# Changing a nanobody against ApaG

The target is the bacterial Co2+/Mg2+ efflux protein ApaG: MNNVEIISNIIYLENQSDPSLPLHMFSYNIEIENKLDDSIQLLNRHWEITDGNGVMNIVNGKGVVGLQPIIEQNEKFSYSSFCPIPTEFGIMNGWYEMKTSSGMSFKANIPTINLFTPTSKKN

The starting nanobody, numbered sequentially along its chain: DVQLVESGGGLVQAGGSLGLSCAASGTIRSINIMGWYRQAPGKQREMVATSIGGTYTTYADSAKGRFTISRDNAKNTVYLQMNSLKPEDTAVYYCNYQVHRGLYGHDYYWGQGTQVTVSS

Backbone model:
């Protein structure tokens, strides 16, 4: 049973994309809910972004949106960010590196995010 | 570099309204996300509302139905209209801009914050 719940929502940003480059821009909203019996701090993010050509790009970074939020029991933290890919479809996998106030470190896995442009869904 | 200036904060009675603005200046690139976060005393900064790509908006549950985010892309300015204010809305409100850099990822920019105080 996973006690850190992560929900994502994805939006294709047509006005921020240029298929002729190519560049396809997606935005994602992430909501993280802490159902553990302890507070947690989001320390780092890890993303594995695979495009439609099978090319994987790895993103490692401190925090999210410039923050390392502490999420209390039964509280949520949400943020929005974006992901460019050069193909009409791709996937994002990843995790957040978390630490409880009691000192336990763990990875909170992010459910796979599928990236589809409107055109790719017609196929 | 980009500098963000929030304005419009202040003291307001519960049930009242307040409008915030945040203008970006400096080296402006294509801005993907403009948003508002807030931080109440003793709490972590939390998302309030975001304007994504100029056509989508996202609101925290606490803001839905009371707050409206809008943007003026010509001025690189984001607004937050706050109605039906409650004492629990008391916080420093920060604007957040996110800008893409093509293949190198993106940059995050934060303002210095503007205080909103809602008296009961």

All structures here, and all verdicts on whether a change strengthens, weakens or maintains binding, come from computation rather than measurement.

## Round 1

Q: The nanobody's CDR3 residues Leu103 and Gly105 have no steady contact with ApaG. What follows from changing Leu103 to Tyr and Gly105 to Tyr together?

A: The modelled interface improves, and this design becomes the parent sequence. Tyr103 hydrogen-bonds to the backbone of ApaG's Pro22 and lies against Pro22, Leu23, Pro84, Ile85 and Pro86, while Tyr105 meets ApaG's Val59. Between them, the unchanged Tyr104 now engages the target's Ile49, Asn57 and Pro84 backbone. Large rings plausibly suit these nonpolar surfaces, though neither change can be credited alone.

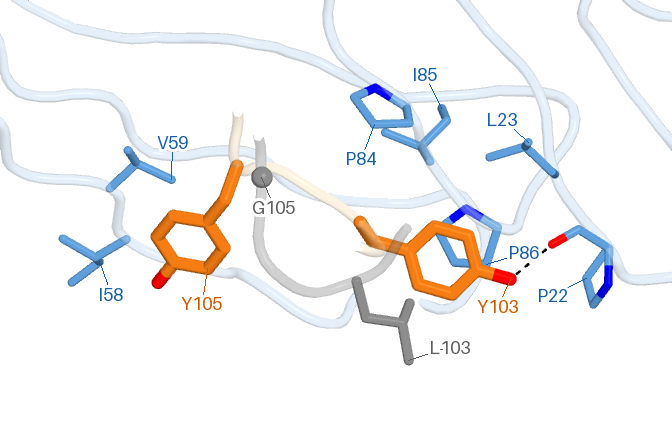
Leu103 to Tyr and Gly105 to Tyr near ApaG's Pro22, Leu23, Val59 and Pro84 to Pro86, with old side chains gray, new ones orange and target residues blue. The close-ups each come from a single predicted structure, whose polar contacts are dashed; the text counts only contacts that most of the models share.

## Round 2

Q: In CDR2, Ile52 rests against ApaG's loop residue Leu13. What does Ile52 to Val do?

A: The modelled interface holds about level, and the parent sequence stays. Valine still reaches Leu13, so isoleucine's extra carbon appears dispensable.

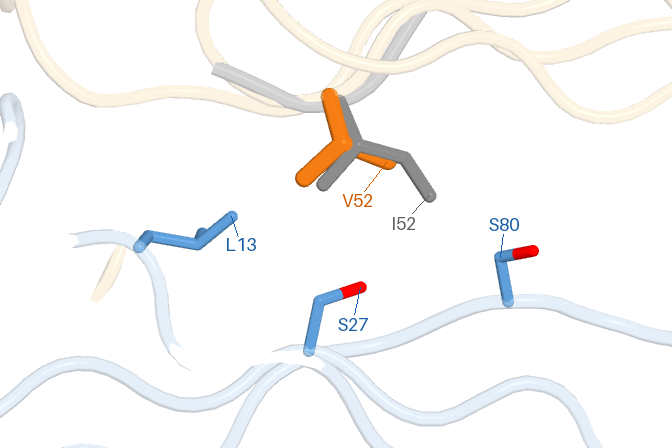
Ile52 to Val, with ApaG's Leu13, Ser27 and Ser80.

## Round 3

Q: His106 in CDR3 touches ApaG's strand residue Phe82 and hydrogen-bonds to its backbone. How does His106 to Val fare?

A: It improves the modelled interface and is carried forward. Valine gives up the hydrogen bond but keeps the contact with Phe82, and the nanobody's Gln98 now nestles against ApaG's Ser81. A compact nonpolar group may suit the phenyl ring better than polar histidine does.

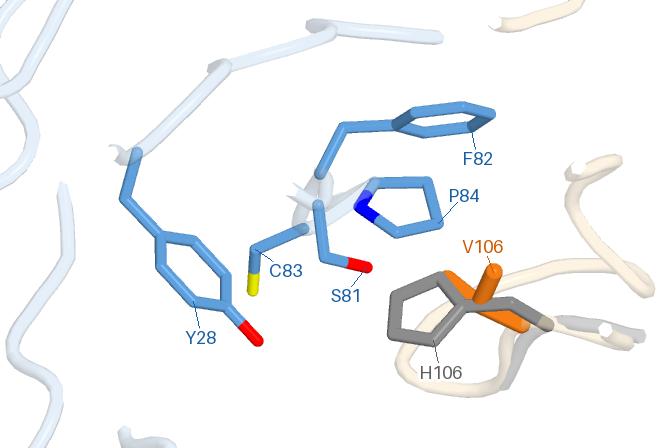
His106 to Val beside ApaG's Ser81, Phe82 and Pro84.

## Round 4

Q: Another CDR3 histidine, His100, contacts ApaG's Leu23, Met25 and Pro84. What comes of His100 to Val?

A: The modelled interface deteriorates, so His100 stays. Valine touches the target's Met25, Phe82 and Pro84 but misses Leu23. The longer, flat histidine probably spans this patch better.

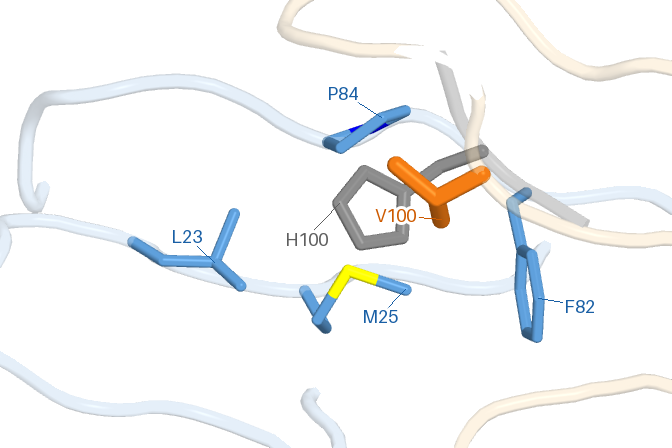
His100 to Val among ApaG's Leu23, Met25, Phe82 and Pro84.

## Round 5

Q: Tyr104 in CDR3 lies against ApaG's Ile49, Asn57, Ile85 and Pro86, hydrogen-bonds to Asp51 and Asn57, and pairs backbone to backbone with Pro84. What is the effect of Tyr104 to Glu?

A: The modelled interface deteriorates sharply, and the change is dropped. Glutamate only grazes the target's Ile58 and Val59, and the nanobody's His100, Tyr103 and Tyr105 also lose contacts, despite small gains elsewhere. Removing the ring and bringing negative charge toward ApaG's Asp51 likely unseats the loop.

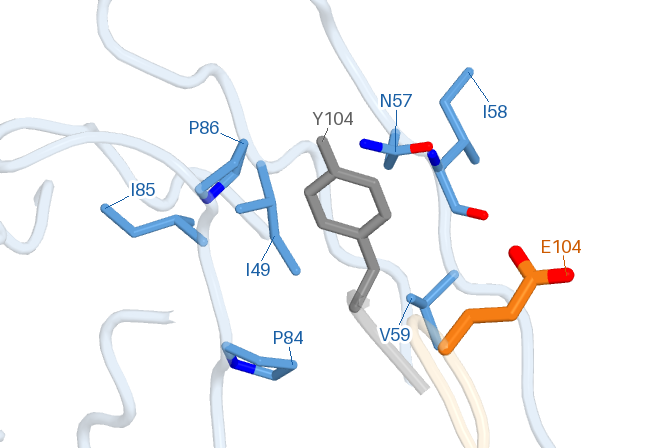
Tyr104 to Glu, with ApaG's Ile49, Asn57, Ile58, Val59 and Pro84.

## Round 6

Q: Further along CDR3, Tyr108 touches ApaG's loop residue Val65. What happens when Tyr108 to Arg accompanies Tyr104 to Trp, at the site by ApaG's Ile49 and Asp51?

A: The deterioration in the modelled interface is severe, and neither change is kept. The nanobody cannot be placed with confidence, so there are no reliable new contacts to read. Tryptophan is bulkier than tyrosine and lacks its hydroxyl, which may matter, but arginine could also contribute.

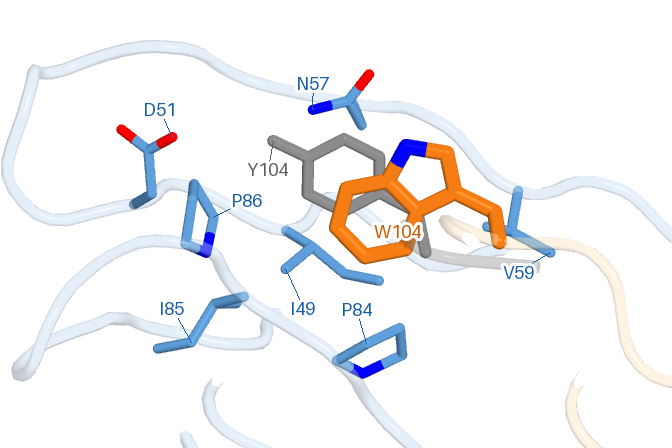
Tyr104 to Trp near ApaG's Ile49, Asp51, Asn57 and Pro84 to Pro86.

## Round 7

Q: The nanobody's Tyr103 hydrogen-bonds to the backbone of ApaG's Pro22 and covers Pro22, Leu23 and Pro84 to Pro86. What results from Tyr103 to Phe, which removes only the hydroxyl?

A: The modelled interface deteriorates, and tyrosine remains. Phenylalanine keeps the other contacts but loses Pro22 entirely, while the nanobody's His100 slips off ApaG's Leu23. The hydroxyl seems to fasten the ring to this target loop.

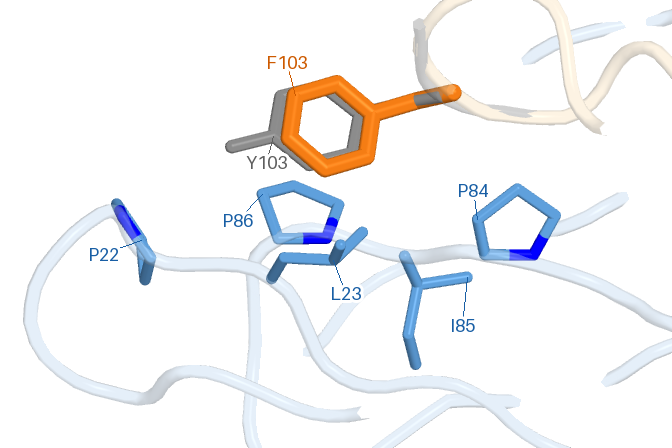
Tyr103 to Phe against ApaG's Pro22, Leu23 and Pro84 to Pro86.

## Round 8

Q: Gly53 in CDR2 hydrogen-bonds through its backbone to ApaG's loop residue Gln16. Does Gly53 to Thr make a difference?

A: Hardly any shows in the modelled interface, so the parent sequence stands. Threonine leans on Gln16 in place of the hydrogen bond, and the nanobody's Ile52 loses ApaG's Ser27. Gains and losses may simply cancel.

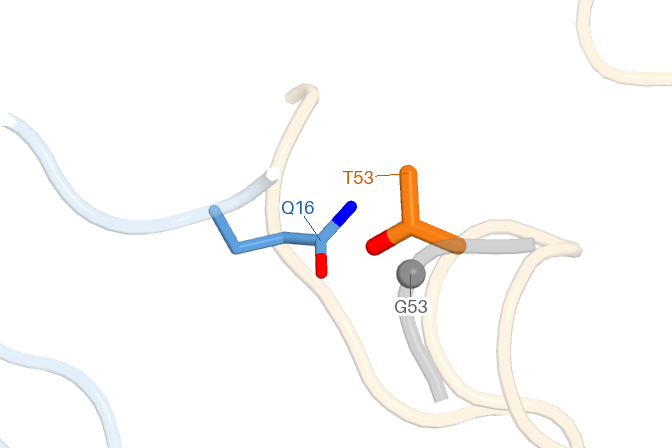
Gly53 to Thr next to ApaG's Gln16.

## Round 9

Q: In CDR3, Tyr105 touches ApaG's Val59 and Tyr108 touches its Val65. How do Tyr105 to Asp and Tyr108 to Asn fare together?

A: The modelled interface deteriorates greatly, and both are discarded. Asn108 still meets Val65, but Asp105 finds no lasting partner. The nanobody's Tyr104 picks up contacts with Val59 and Pro84 of ApaG, while Gln98 and His100 lose contacts and Tyr103 loses its hydrogen bond. Aspartate is probably a poor match for nonpolar Val59, although the paired changes leave the cause uncertain.

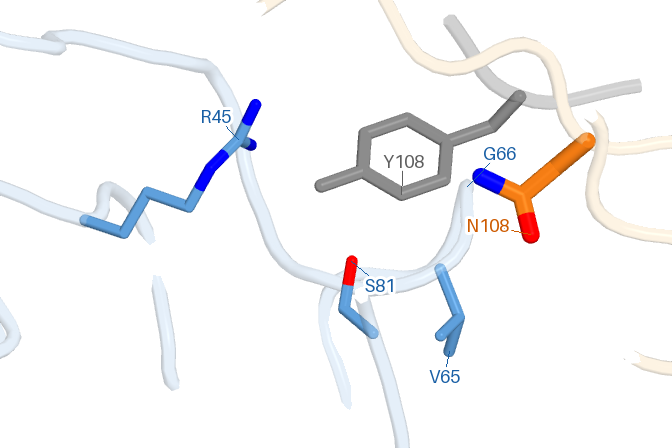
Tyr108 to Asn, with ApaG's Arg45, Val65, Gly66 and Ser81.

## Round 10

Q: The nanobody's Tyr103 bridges ApaG's Pro22 and Leu23 to the stretch from Pro84 to Pro86. What does Tyr103 to Ile bring?

A: A deterioration in the modelled interface, so the parent sequence is retained. Isoleucine reaches only Pro86. Taken with phenylalanine, this suggests that greasiness is insufficient: the site favors a ring's reach together with a hydroxyl.

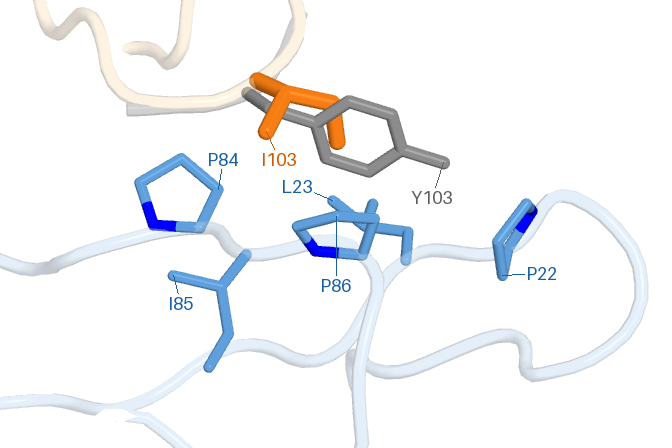
Tyr103 to Ile, with ApaG's Pro22, Leu23 and Pro84 to Pro86.

## Round 11

Q: Ile33 in CDR1 sits on ApaG's strand residues Ser81 and Phe82. What about Ile33 to Met?

A: The modelled interface improves, giving a new parent sequence. Methionine keeps those contacts and extends to the target's Ser80. The nanobody's framework Tyr37 now touches ApaG's Tyr79 and hydrogen-bonds to the Ser80 backbone, while Ile52 trades the target's Ser27 for Gln16. A flexible, unbranched side chain may let the nanobody settle more snugly along this strand.

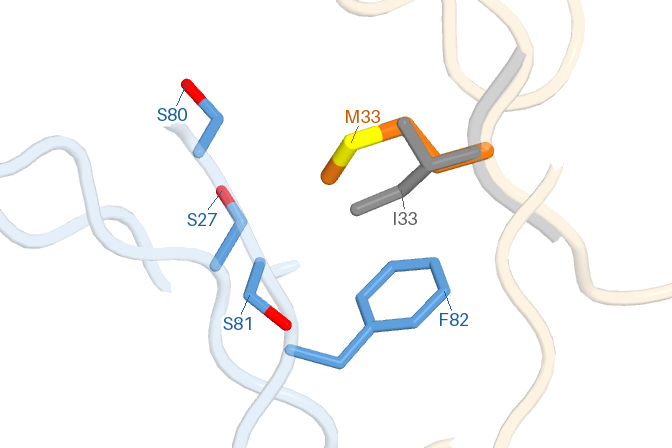
Ile33 to Met beside ApaG's Ser27, Ser80, Ser81 and Phe82.

## Round 12

Q: In this parent sequence, Gly53 of CDR2 only brushes ApaG's Gln16. What follows from Gly53 to Asp?

A: The modelled interface is essentially unchanged, and glycine stays. Aspartate hydrogen-bonds to Gln16, but that may only repay the cost of displacing water. Like threonine, it is tolerated without clear benefit.

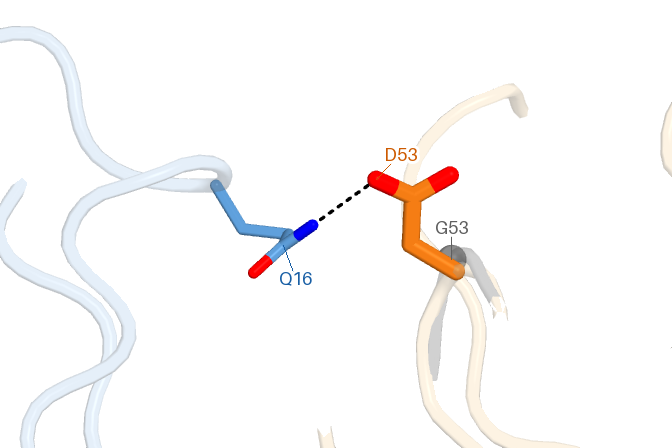
Gly53 to Asp next to ApaG's Gln16.

## Round 13

Q: The nanobody's Tyr103 hydrogen-bonds to ApaG's Pro22 backbone, and Tyr104 to its Asp51 and Asn57, with both rings against Ile85 and Pro86. What happens with Tyr103 to Phe plus Tyr104 to Asp?

A: The modelled interface deteriorates steeply, and the pair is rejected. Phe103 shifts to the target's Asn57, while Asp104 merely skims Asn57, Val59 and Pro84. The nanobody's Tyr56, His100 and Tyr105 also lose contacts. As with glutamate, an acid at 104 probably dislodges the loop, though the missing hydroxyl at 103 may add to the damage.

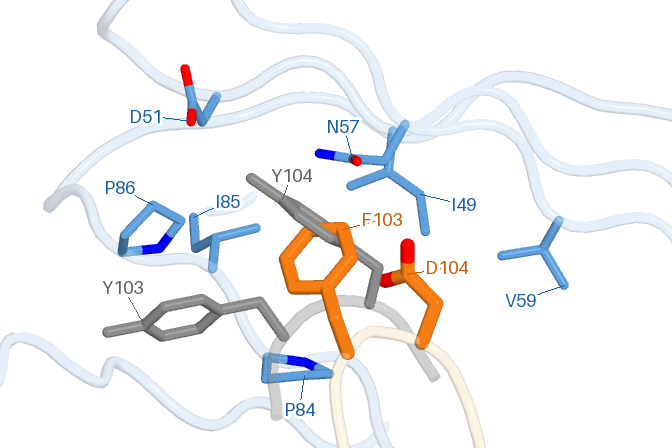
Tyr103 to Phe and Tyr104 to Asp, with ApaG's Asp51, Asn57, Val59 and Pro84 to Pro86.

## Round 14

Q: Tyr108 in CDR3 rests on ApaG's Val65. What does Tyr108 to Glu do by itself?

A: It leaves the modelled interface about where it was and is not adopted. Glutamate touches the target's Val65 and Gly66 and hydrogen-bonds to the Gly66 backbone, while the nanobody's Tyr56 loses ApaG's Gln16. A ring seems optional at 108, which hints, without proof, that positions 104 and 105 drove the losses in rounds 6 and 9, respectively.

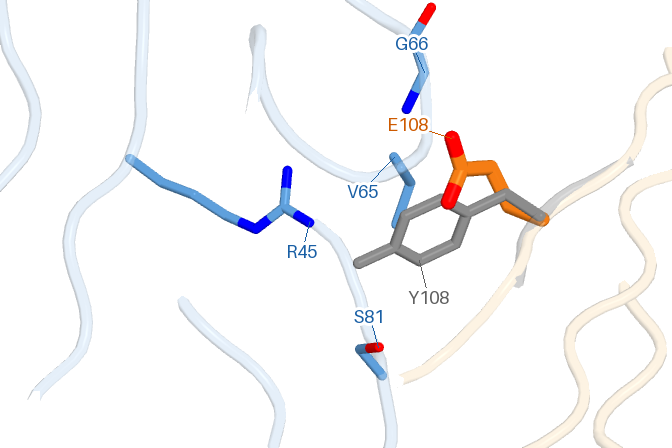
Tyr108 to Glu, with ApaG's Arg45, Val65, Gly66 and Ser81.

## Round 15

Q: Thr55 in CDR2 makes only glancing contact with ApaG's loop residue Asn15. How does Thr55 to Asp turn out?

A: The modelled interface neither improves nor deteriorates appreciably, so threonine remains. Aspartate hydrogen-bonds to Asn15, but the nanobody's Tyr37 loses contact with ApaG's Tyr79. Again, an added polar bond to this loop appears to buy little.

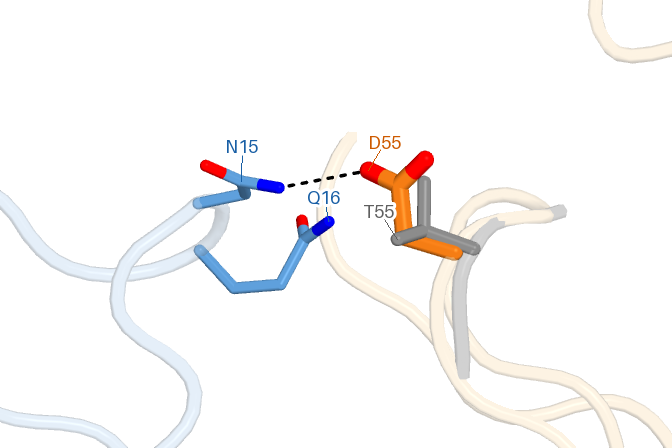
Thr55 to Asp near ApaG's Asn15 and Gln16.

## What ApaG wants from a binder

The best design is the parent sequence from round 11: DVQLVESGGGLVQAGGSLGLSCAASGTIRSINMMGWYRQAPGKQREMVATSIGGTYTTYADSAKGRFTISRDNAKNTVYLQMNSLKPEDTAVYYCNYQVHRGYYYVDYYWGQGTQVTVSS

It carries Ile33 to Met, Leu103 to Tyr, Gly105 to Tyr and His106 to Val. Its modelled interface is confidently predicted and greatly improved over the start.

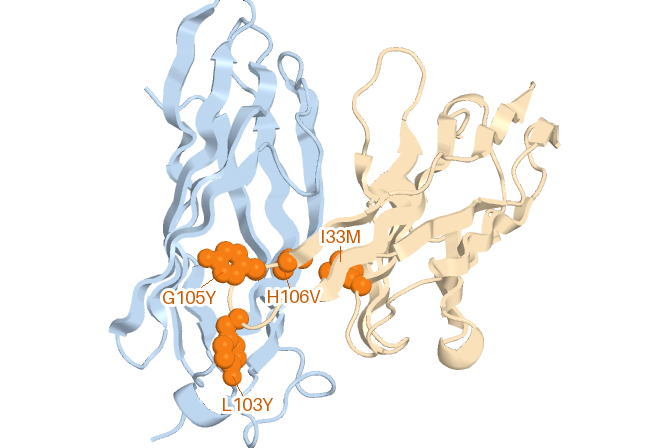
The whole final complex, with ApaG pale blue, the nanobody pale orange and side chains that differ from the start as orange spheres.

The predictions favor tyrosines at nanobody positions 103 and 104, with rings against the target's surface around Ile85 and Pro86 and hydrogen bonds to Pro22, Asp51 and Asn57. They favor histidine over valine at 100, compact nonpolar valine at 106 against ApaG's Phe82, and flexible methionine at 33 along its Ser80 to Phe82 strand. Tyr105, on ApaG's Val59, looks worth keeping, though it is never tested alone.

The nanobody's Tyr37, Tyr56, Gln98 and Trp110 also supply hydrogen bonds, and its Lys43 forms a salt bridge with ApaG's Glu75, but their importance is untested. Positions 52, 53, 55 and 108 each accept a change with little predicted effect.

The predictions argue against acids at 104, losing the hydroxyl or ring at 103, and shortening 100 to valine. Tryptophan at 104 and aspartate at 105 are also suspect, on evidence from paired changes only.